Minibinder variants against ribosomal protein L27

The target was the eukaryotic 60S ribosomal protein L27.

Target sequence: MVKFLKPNKAVVLLQGRFAGRKAVIVRSFDDGTRDRPYGHCLVAGIAKYPKKVIRKDSAKKTAKKSRVKAFIKLVNYNHIMPTRYTLDVDLKDVVSPDVLQSRDKKVTAAKETKKKLEERFKTGKNRWFFSKLRF

Starting binder: MRIDYDIKVSPEQRDKVKRVAKMLLGLYFKKEEILSLEVEPNPENPDYAYIILYLKEDENEETNELKKMYVYKRFNFLEKVLQ

Co-folded model of the target and the binder:
């Protein structure tokens, strides 16, 4: 198993639509699969980052700023950059390779992922993960 | 350990190379592992610059090879985002 590409490791995507976006590894396939005979992983990441929340914000304003849009993708190991950060959010029950086979399942999985990420963001934990990389 | 990279970058973006390189390296490497990072113009190719990195060596040679791979990935990505 590649040491740096384990579940809960935060990564940055290097190419595609979501290049530069932060994601977390949900499941790794170090030896590949039948359809993808190369190292790859299932990631859940941030399509739209939440806004900064301040202490003076009302509960309504805080909820609005805390919205996250998520994506779910299978990504080649060569197209991700590992980081020293982790994100311990339990996504195994809502995100699997099977959900990518159906548009309806993918939408449902993305919505459940969004809820879990929003809950984590509201705790104030993992602040680095919920911040957009600036170049 | 010394790592060199010839990065293609427009003169307008050259000032960003050191800052963004430090940021991308810091996503994986601790501050104390990055001994020095310098960016110099390429005198033969004005559209290129040299990145010169001195990185703390690990005792394990396999780990050092993996670190080199992580560095090259970051510099390759840096080149793309500064286009």
């Amino acid at each position: 198993m590649v040491k740096f590409l384990k579940p809960n490791k935060a990564v940055v995507l290097l190419q595609g639509r979501f290049a530069g976006r932060k994601a977390v590894i949900v499941r790794s396939f170090d030896d590949g699969t039948r359809d993808r005979p190369y190292g790859h992983c299932l990631v859940a990441g941030i399509a739209k980052y939440p806004k900064k929340v301040i202490r003076k914000d009302s509960a309504k304003k805080t909820a609005k700023k805390s919205r996250v849009k998520a994506f779910i993708k299978l990504v080649n190991y060569n197209h991700i950059m590992p980081t020293r950060y982790t994100l311990d959010v339990d996504l195994k029950d809502v995100v699997s390779p099977d959900v990518l086979q159906s548009r309806d399942k993918k939408v449902t999985a993305a919505k459940e992922t969004k809820k879990k990420l929003e809950e984590r963001f509201k705790t104030g934990k993992n602040r680095w993960f919920f911040s957009k990389l600036r170049f | 350990m010394r790592i060199d990279y010839d990065i293609k970058v427009s003169p307008e973006q050259r000032d960003k190379v050191k800052r963004v390189a430090k940021m991308l390296l810091g996503l994986y490497f601790k501050k104390e592992e990055i001994l020095s990072l310098e960016v110099e113009p390429n005198p033969e190719n004005p559209d290129y610059a040299y990145i010169i990195l001195y990185l703390k060596e690990d005792e394990n040679e396999e780990t050092n090879e993996l670190k080199k791979m992580y560095v090259y990935k970051r510099f390759n990505f840096l080149e793309k985002v500064l286009q």

All structures and effects below were predicted, not measured, and real binding may differ.

1. The first variant combined Y28V and V71A. Binder Y28, in helix 1, lay against target P82 and T83, while V71, in helix 2, had no lasting target contact. The pair was predicted to weaken binding, and the starting design remained the running best. The valine only grazed target P82 and R84. Losing the broad ring may have cost some packing, although V71A could also have contributed.

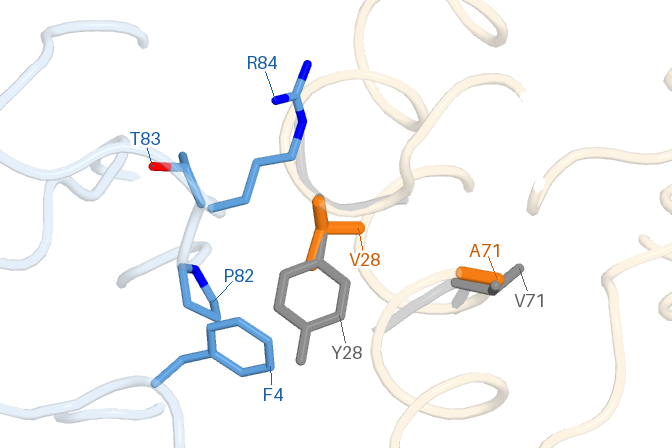
Y28V and V71A near target F4, P82, T83 and R84, with old side chains in gray, new ones in orange and target residues in blue. Each close-up shows one of several predicted models, with close polar atoms joined by dashes; only those that persist from model to model count as bonds in the text.

2. K73V and R74Y changed neighbors in helix 2. Binder K73 hydrogen-bonded to the backbone of target Y77 and I80; R74 rested on target M81 and bonded to the backbone of P82. This was a far poorer predicted binder and was dropped. It could not be placed reliably on the target. Valine cannot donate a side-chain hydrogen bond, and a rigid tyrosine may have fitted badly where the flexible arginine had been.

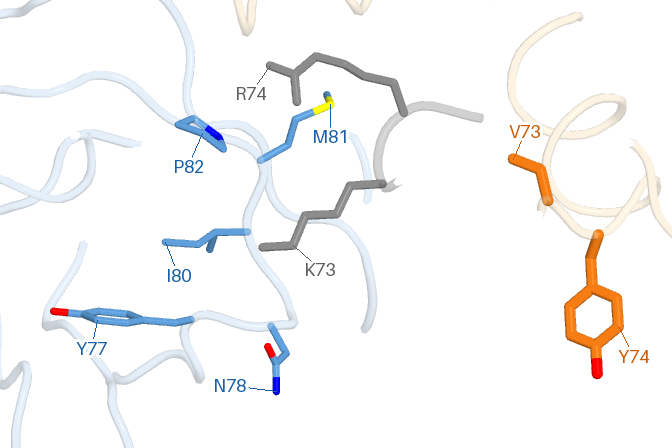
R74Y and K73V overlaid on the earlier pose, with target Y77, N78, I80, M81 and P82.

3. L27Y was paired with F77N. Binder L27, in helix 1, nestled against target T83, W128 and L133 and made a backbone-to-backbone hydrogen bond with R84. Binder F77, in helix 2, touched target L14 and F135. The mutations were computed to be highly unfavorable and were not kept. No dependable bound arrangement emerged. Tyrosine may have crowded the leucine's site, and small, polar asparagine would cover little of the greasy surface under F77.

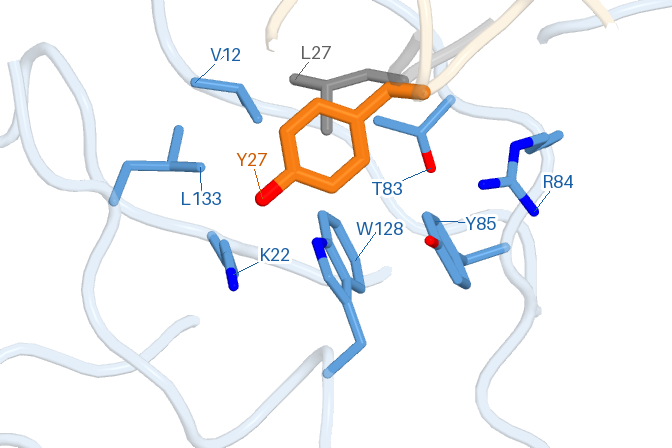
L27Y overlaid on the earlier pose, among target T83, R84, W128 and L133.

4. Next came L27E with K68R. Binder L27 sat against target T83, W128 and L133, whereas K68, in helix 2, made no regular contact. The pair was expected to hurt greatly, leaving the running best unchanged. The modelled placement was again uncertain. L27E was the likelier cause, since burying a carboxylate beside tryptophan and leucine is costly, while K68R was a conservative swap.

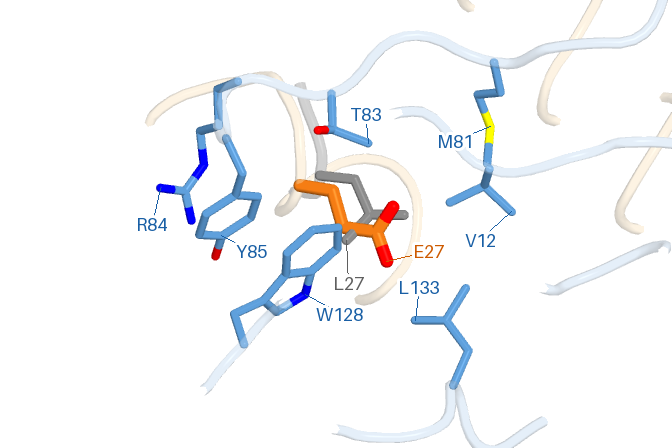
L27E overlaid on the earlier pose, among target T83, R84, W128 and L133.

5. Y28R and K73R replaced the binder tyrosine lying on target P82 and T83 and the lysine bonded to the backbone of target Y77 and I80. Predicted binding weakened, and the variant was set aside. R73 kept those bonds, added one to target N78 and leaned on L14 and N78. R28, however, touched target F4 instead of P82 and T83, and binder L27 lost target L133. Since position 73 gained contacts, Y28R seemed the more probable liability.

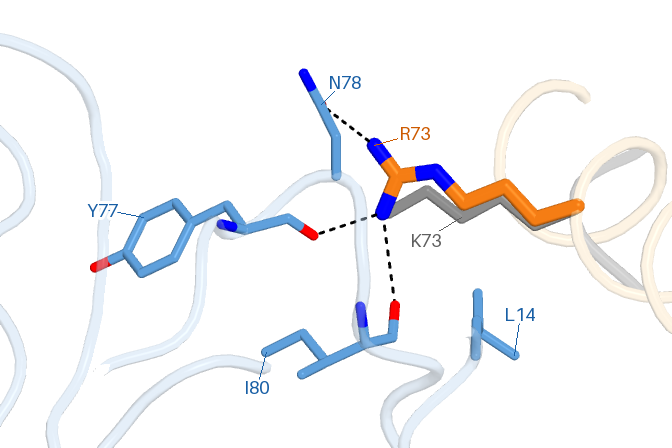
K73R with target L14, Y77, N78 and I80.

6. This variant carried G26D and K73W. The backbone of binder G26, in helix 1, hydrogen-bonded to target R84, and K73 bonded to the backbone of target Y77 and I80. The result was a much poorer predicted binder, which was discarded. D26 preserved the bond to R84. W73 lay against target L14 and N78 but made neither of the lysine's bonds, suggesting that bulk could not replace them. An additional cost from losing the glycine remained possible.

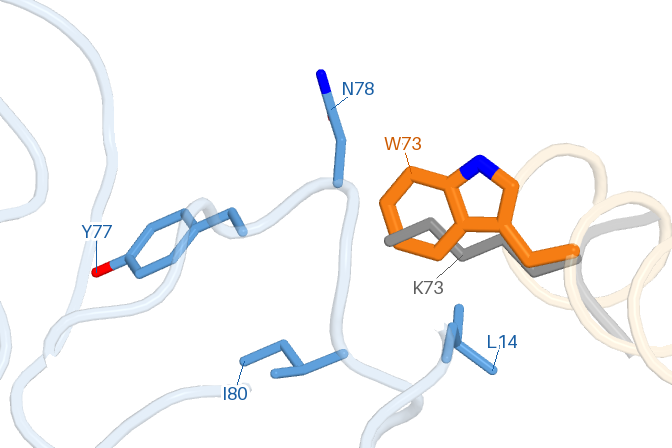
K73W with target L14, Y77, N78 and I80.

7. L24F and R74A altered both helices. Binder L24 only brushed target M81 and F135, while R74 contacted M81 and bonded to the backbone of P82. The pair was predicted to strengthen binding and became the running best. F24 reached target V12 and F135, and A74 just skimmed M81. Binder Y70 now touched M81 and took over the bond to P82, and binder K16 bonded to the backbone of F135, although a few contacts faded, including binder Y28 with target T83. The ring plausibly filled a hydrophobic gap while alanine made room for Y70, but neither mutation was tested alone.

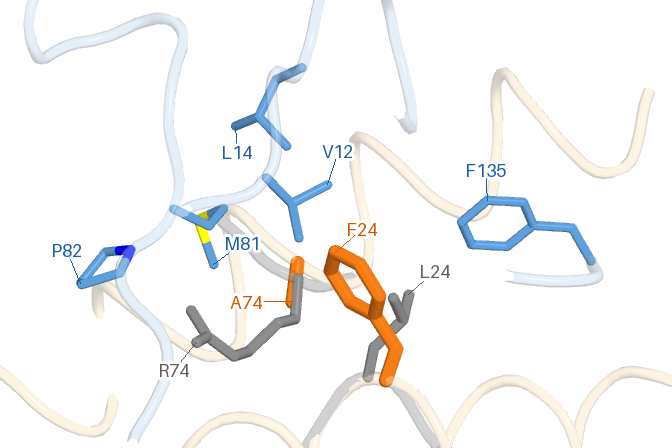
L24F and R74A with target V12, L14, M81, P82 and F135.

8. M23F and L27M were made in helix 1 of the new running best. Binder M23 touched target F135, and L27 contacted T83, W128 and L133. The combination was computed to be strongly unfavorable and was rejected. F23 met target L133 instead of F135. M27 kept T83, W128 and the backbone bond to R84 but traded L133 for V12. Both residues were still hydrophobic, so shape may have mattered as much as greasiness here.

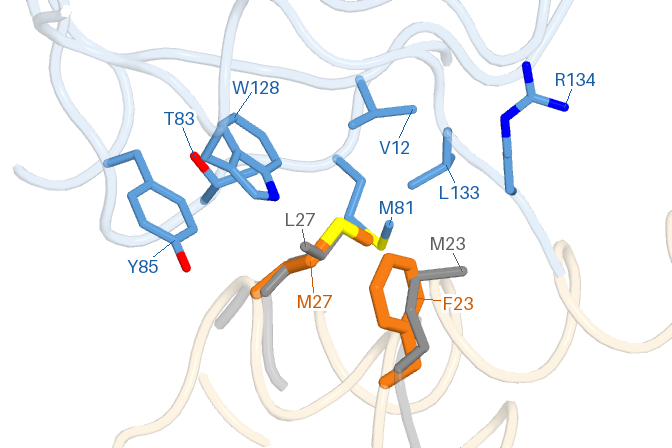
L27M and M23F with target V12, T83, W128 and L133.

9. F24M was combined with K73V. Binder F24 rested on target V12 and F135; K73 ran alongside target L14, N78 and M81 and bonded to the backbone of Y77 and I80. The mutations were expected to hurt severely and were not carried forward. The model found no trustworthy binding position. As in variant 2, valine removed the hydrogen-bond donor at 73, and methionine may also have filled the ring's space poorly.

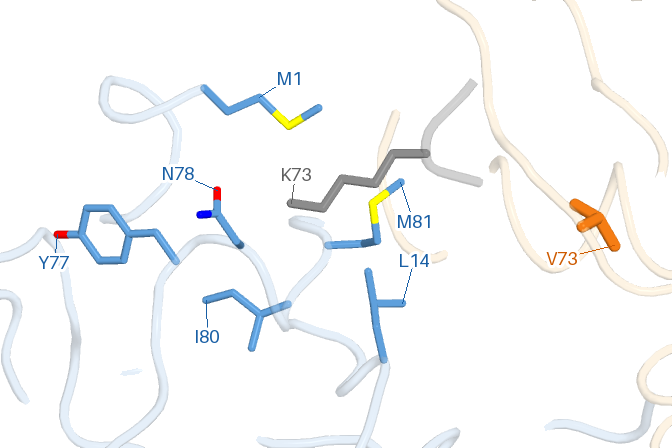
K73V overlaid on the earlier pose, with target L14, Y77, N78, I80 and M81.

10. F77M and L78A changed adjacent helix 2 residues. Binder F77 contacted target L14 and F135, and L78 also touched F135. Predicted binding fell sharply, so the running best stood. With no reliable complex, new contacts could not be assigned. Both mutations reduced the hydrophobic bulk facing target F135, and the loss of the aromatic ring may have been especially costly.

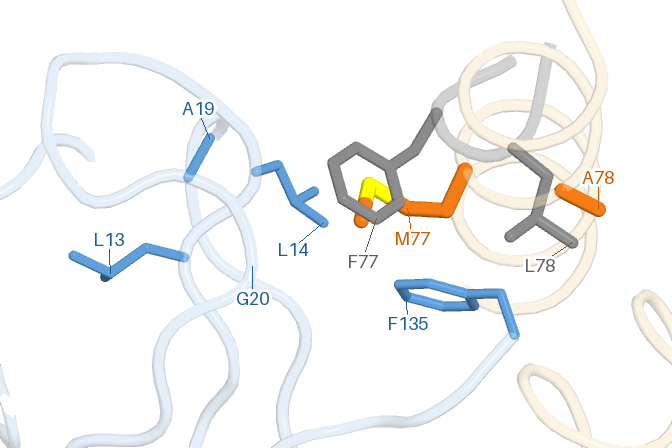
F77M and L78A with target L13, L14, A19, G20 and F135.

11. F24V and F77N replaced two binder phenylalanines that shared target F135, with F24 also touching V12 and F77 touching L14. The variant was a far poorer predicted binder and was abandoned. Its position on the target was unresolved. Short side chains at both sites probably left too little nonpolar surface to enclose F135.

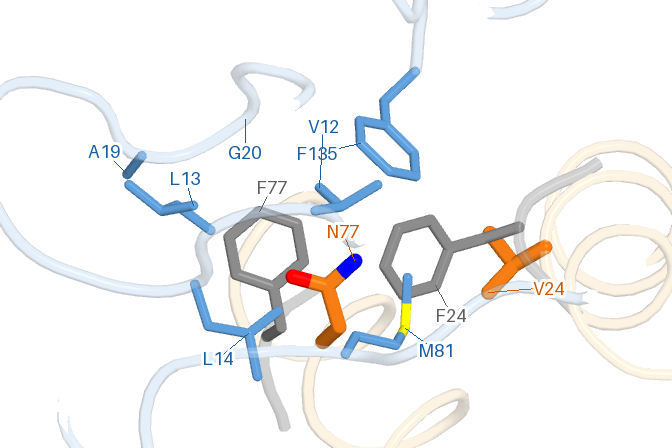
F24V and F77N with target V12, L14, M81 and F135.

12. A74Y and V81I enlarged two helix 2 residues. Binder A74 had only a faint contact with target M81, and binder V81 touched target F135. Together they were predicted to weaken binding greatly and were not retained. Y74 pressed against M81, and I81 still met F135. However, binder K73 lost its bond to target I80, binder Y70 its bond to P82, and binder V20 its contact with F135. A tyrosine at 74, also present in variant 2, may have wedged the helix away, though V81I could have shared the blame.

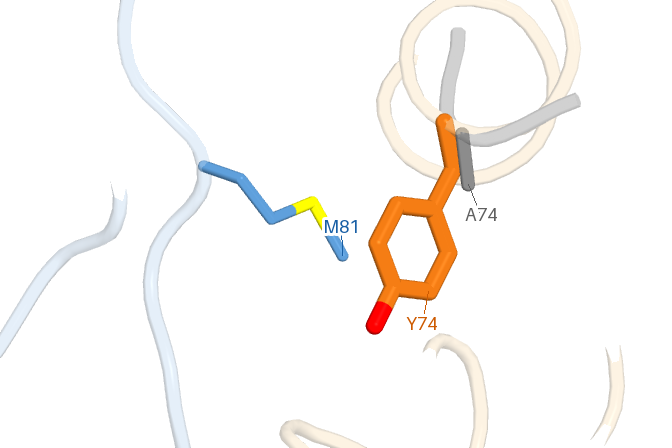
A74Y beside target M81.

13. L66N and L78V both fell in helix 2. Binder L66 lightly touched target M1 and K3, and L78 lay against target F135. The pair was computed to be unfavorable, and the running best was kept. N66 grazed M1, V78 had no persistent contact, and binder L27 lost target L133. Valine and asparagine both favor helices less than leucine does, which might have mattered, but the contacts did not single out a cause.

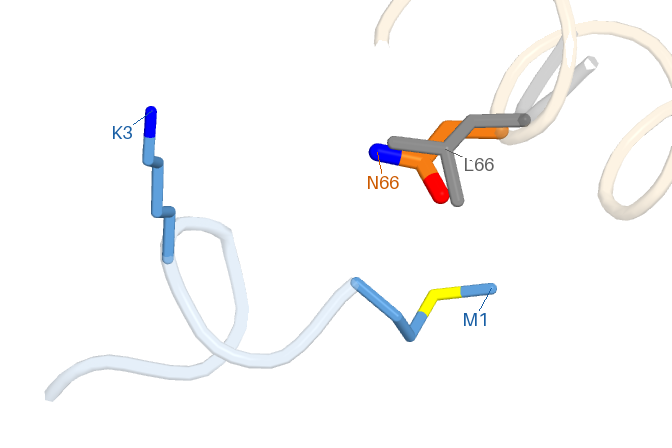
L66N near target M1 and K3.

14. L78N was tried with L82A. Binder L78 touched target F135, while binder L82, near the end of helix 2, had no stable target contact. Predicted binding was essentially unchanged, and the mutations were not adopted. Neither new residue engaged the target. Binder F77 gained target G20, and the bonds from binder K16 and Y70 disappeared. Those bonds and the L78 contact thus appeared dispensable, which pointed toward F77M as the larger problem in variant 10.

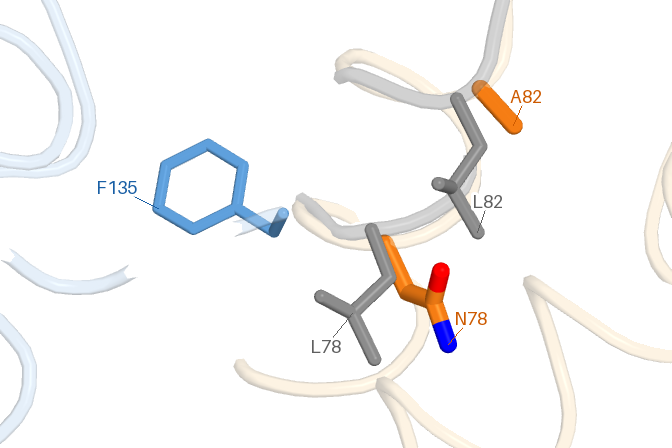
L78N and L82A near target F135.

15. Y28K and F29M changed the end of helix 1 and the following loop. Binder Y28 lay on target P82, and F29 barely reached target R84. This pair was expected to hurt and was dropped. K28 contacted target F4 and T83 but came close to target K9, while M29 remained marginal. Repulsion between the lysines was a plausible cost, along with the loss of packing on P82.

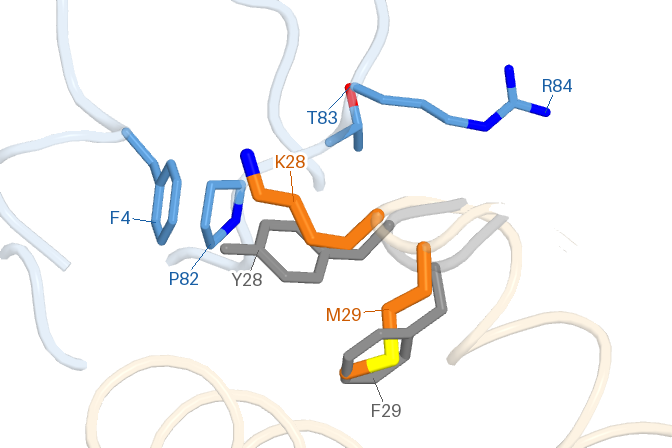
Y28K and F29M with target F4, P82, T83 and R84.

16. V20T and Y28E introduced polar groups into helix 1, where binder V20 touched target F135 and Y28 touched target P82. The variant was computed to be very unfavorable and was discarded. T20 made only glancing contact with F135. E28 bonded to the backbone of target R84 but left P82. The new bond apparently could not offset the reduced nonpolar contact at the two sites.

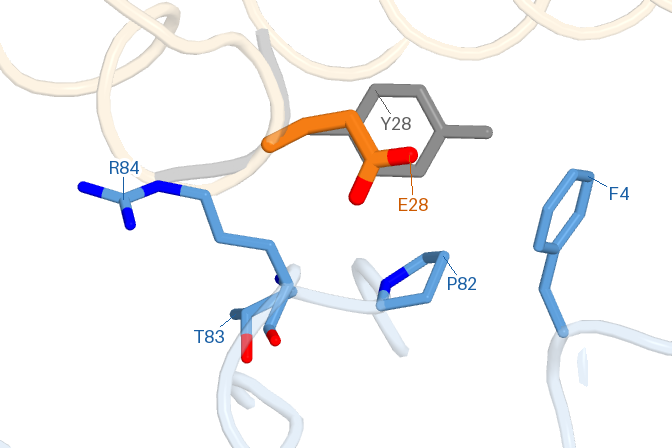
Y28E with target F4, P82, T83 and R84.

17. Y28Q accompanied F77W. Binder Y28 rested on target P82, and F77 on target L14 and F135. The outcome was a poorer predicted binder, so the running best held. W77 spread across target V12, L14, G20, M81 and F135, while Q28 shifted to M81 and binder Y70 lost its contact there. The wider tryptophan footprint did not bring a net gain, perhaps because it displaced neighbors or because glutamine suited position 28 poorly.

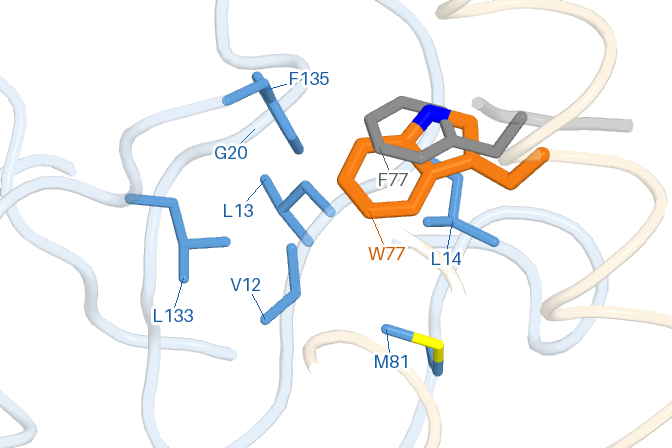
F77W with target V12, L14, G20, M81 and F135.

18. K73R and K80R lengthened two basic side chains in helix 2. Binder K73 contacted target L14, N78 and M81 and bonded to the backbone of Y77 and I80; binder K80 had no consistent contact. The pair was expected to help and became the running best. R73 kept both bonds and the contacts with L14 and N78, and R80 bonded to the backbone of target L14. Binder F24 also gained L14 and Y28 gained M81, while Y70 lost its bond to P82. Arginine's reach and multiple donors probably suited the exposed backbone carbonyls, though the credit could not be divided between the mutations.

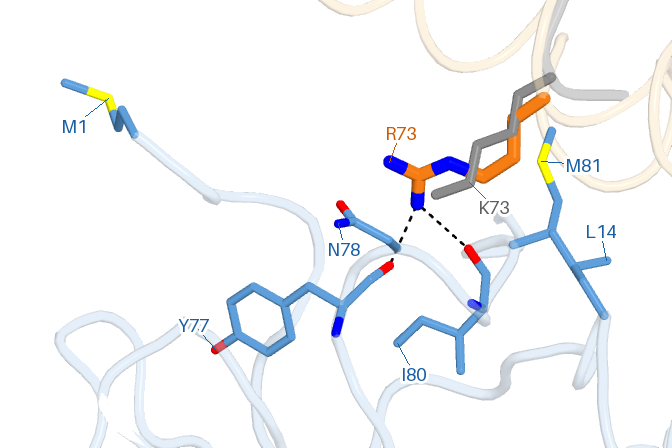
K73R with target L14, Y77, N78, I80 and M81.

19. Y28V was paired with T63I. Binder Y28 now touched target F4, M81 and P82, while T63, in helix 2, had no steady partner. The computed effect was about neutral, and the running best was retained. V28 kept only M81, I63 grazed target K3, and binder Y70 picked up target F4. Unlike in variant 1, valine was tolerated, possibly because the interface had gained support elsewhere or because T63I compensated.

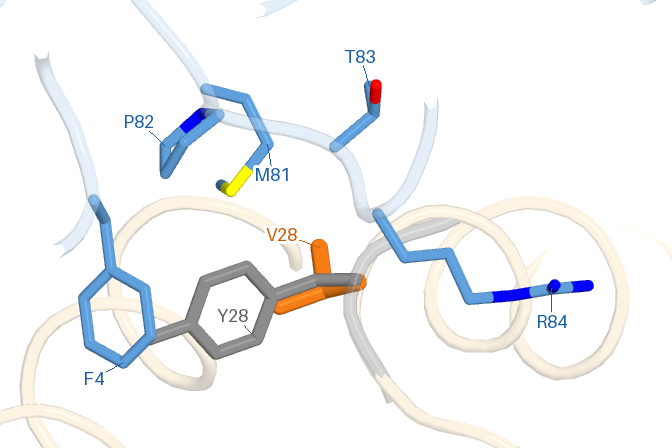
Y28V with target F4, M81, P82, T83 and R84.

The best design overall was variant 18, carrying L24F, K73R, R74A and K80R. It was a far better predicted binder than the starting design, with a confidently modelled interface.

Final binder: MRIDYDIKVSPEQRDKVKRVAKMFLGLYFKKEEILSLEVEPNPENPDYAYIILYLKEDENEETNELKKMYVYRAFNFLERVLQ

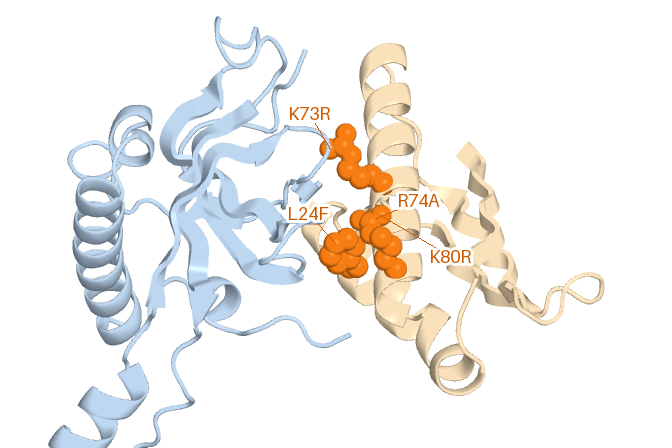
The final complex, with the target in pale blue, the binder in pale orange and side chains that differ from the start as orange spheres.

The predictions favored a hydrophobic cluster around target F135, V12 and L14, built on phenylalanines at binder positions 24 and 77 and supported by V20, M23 and V81. Binder L78 was less important. Leucine was preferred at 27, fitting against target T83, W128 and L133, with the backbone of binder residues 26 and 27 bonded to target R84. Tyrosines at 28 and 70 covered target M81 and P82, and a small residue suited 74.

On the polar side, the predictions favored a long, basic donor at binder position 73 for the backbone of target Y77 and I80, best as arginine together with R80, which reached the backbone of target L14. They disfavored variants with valine or tryptophan at 73, tyrosine at 74, charged or polar residues at 28, smaller side chains at 24 or 77, or any tested replacement of L27. Because all mutations came in pairs, these preferences at single positions remain inferences.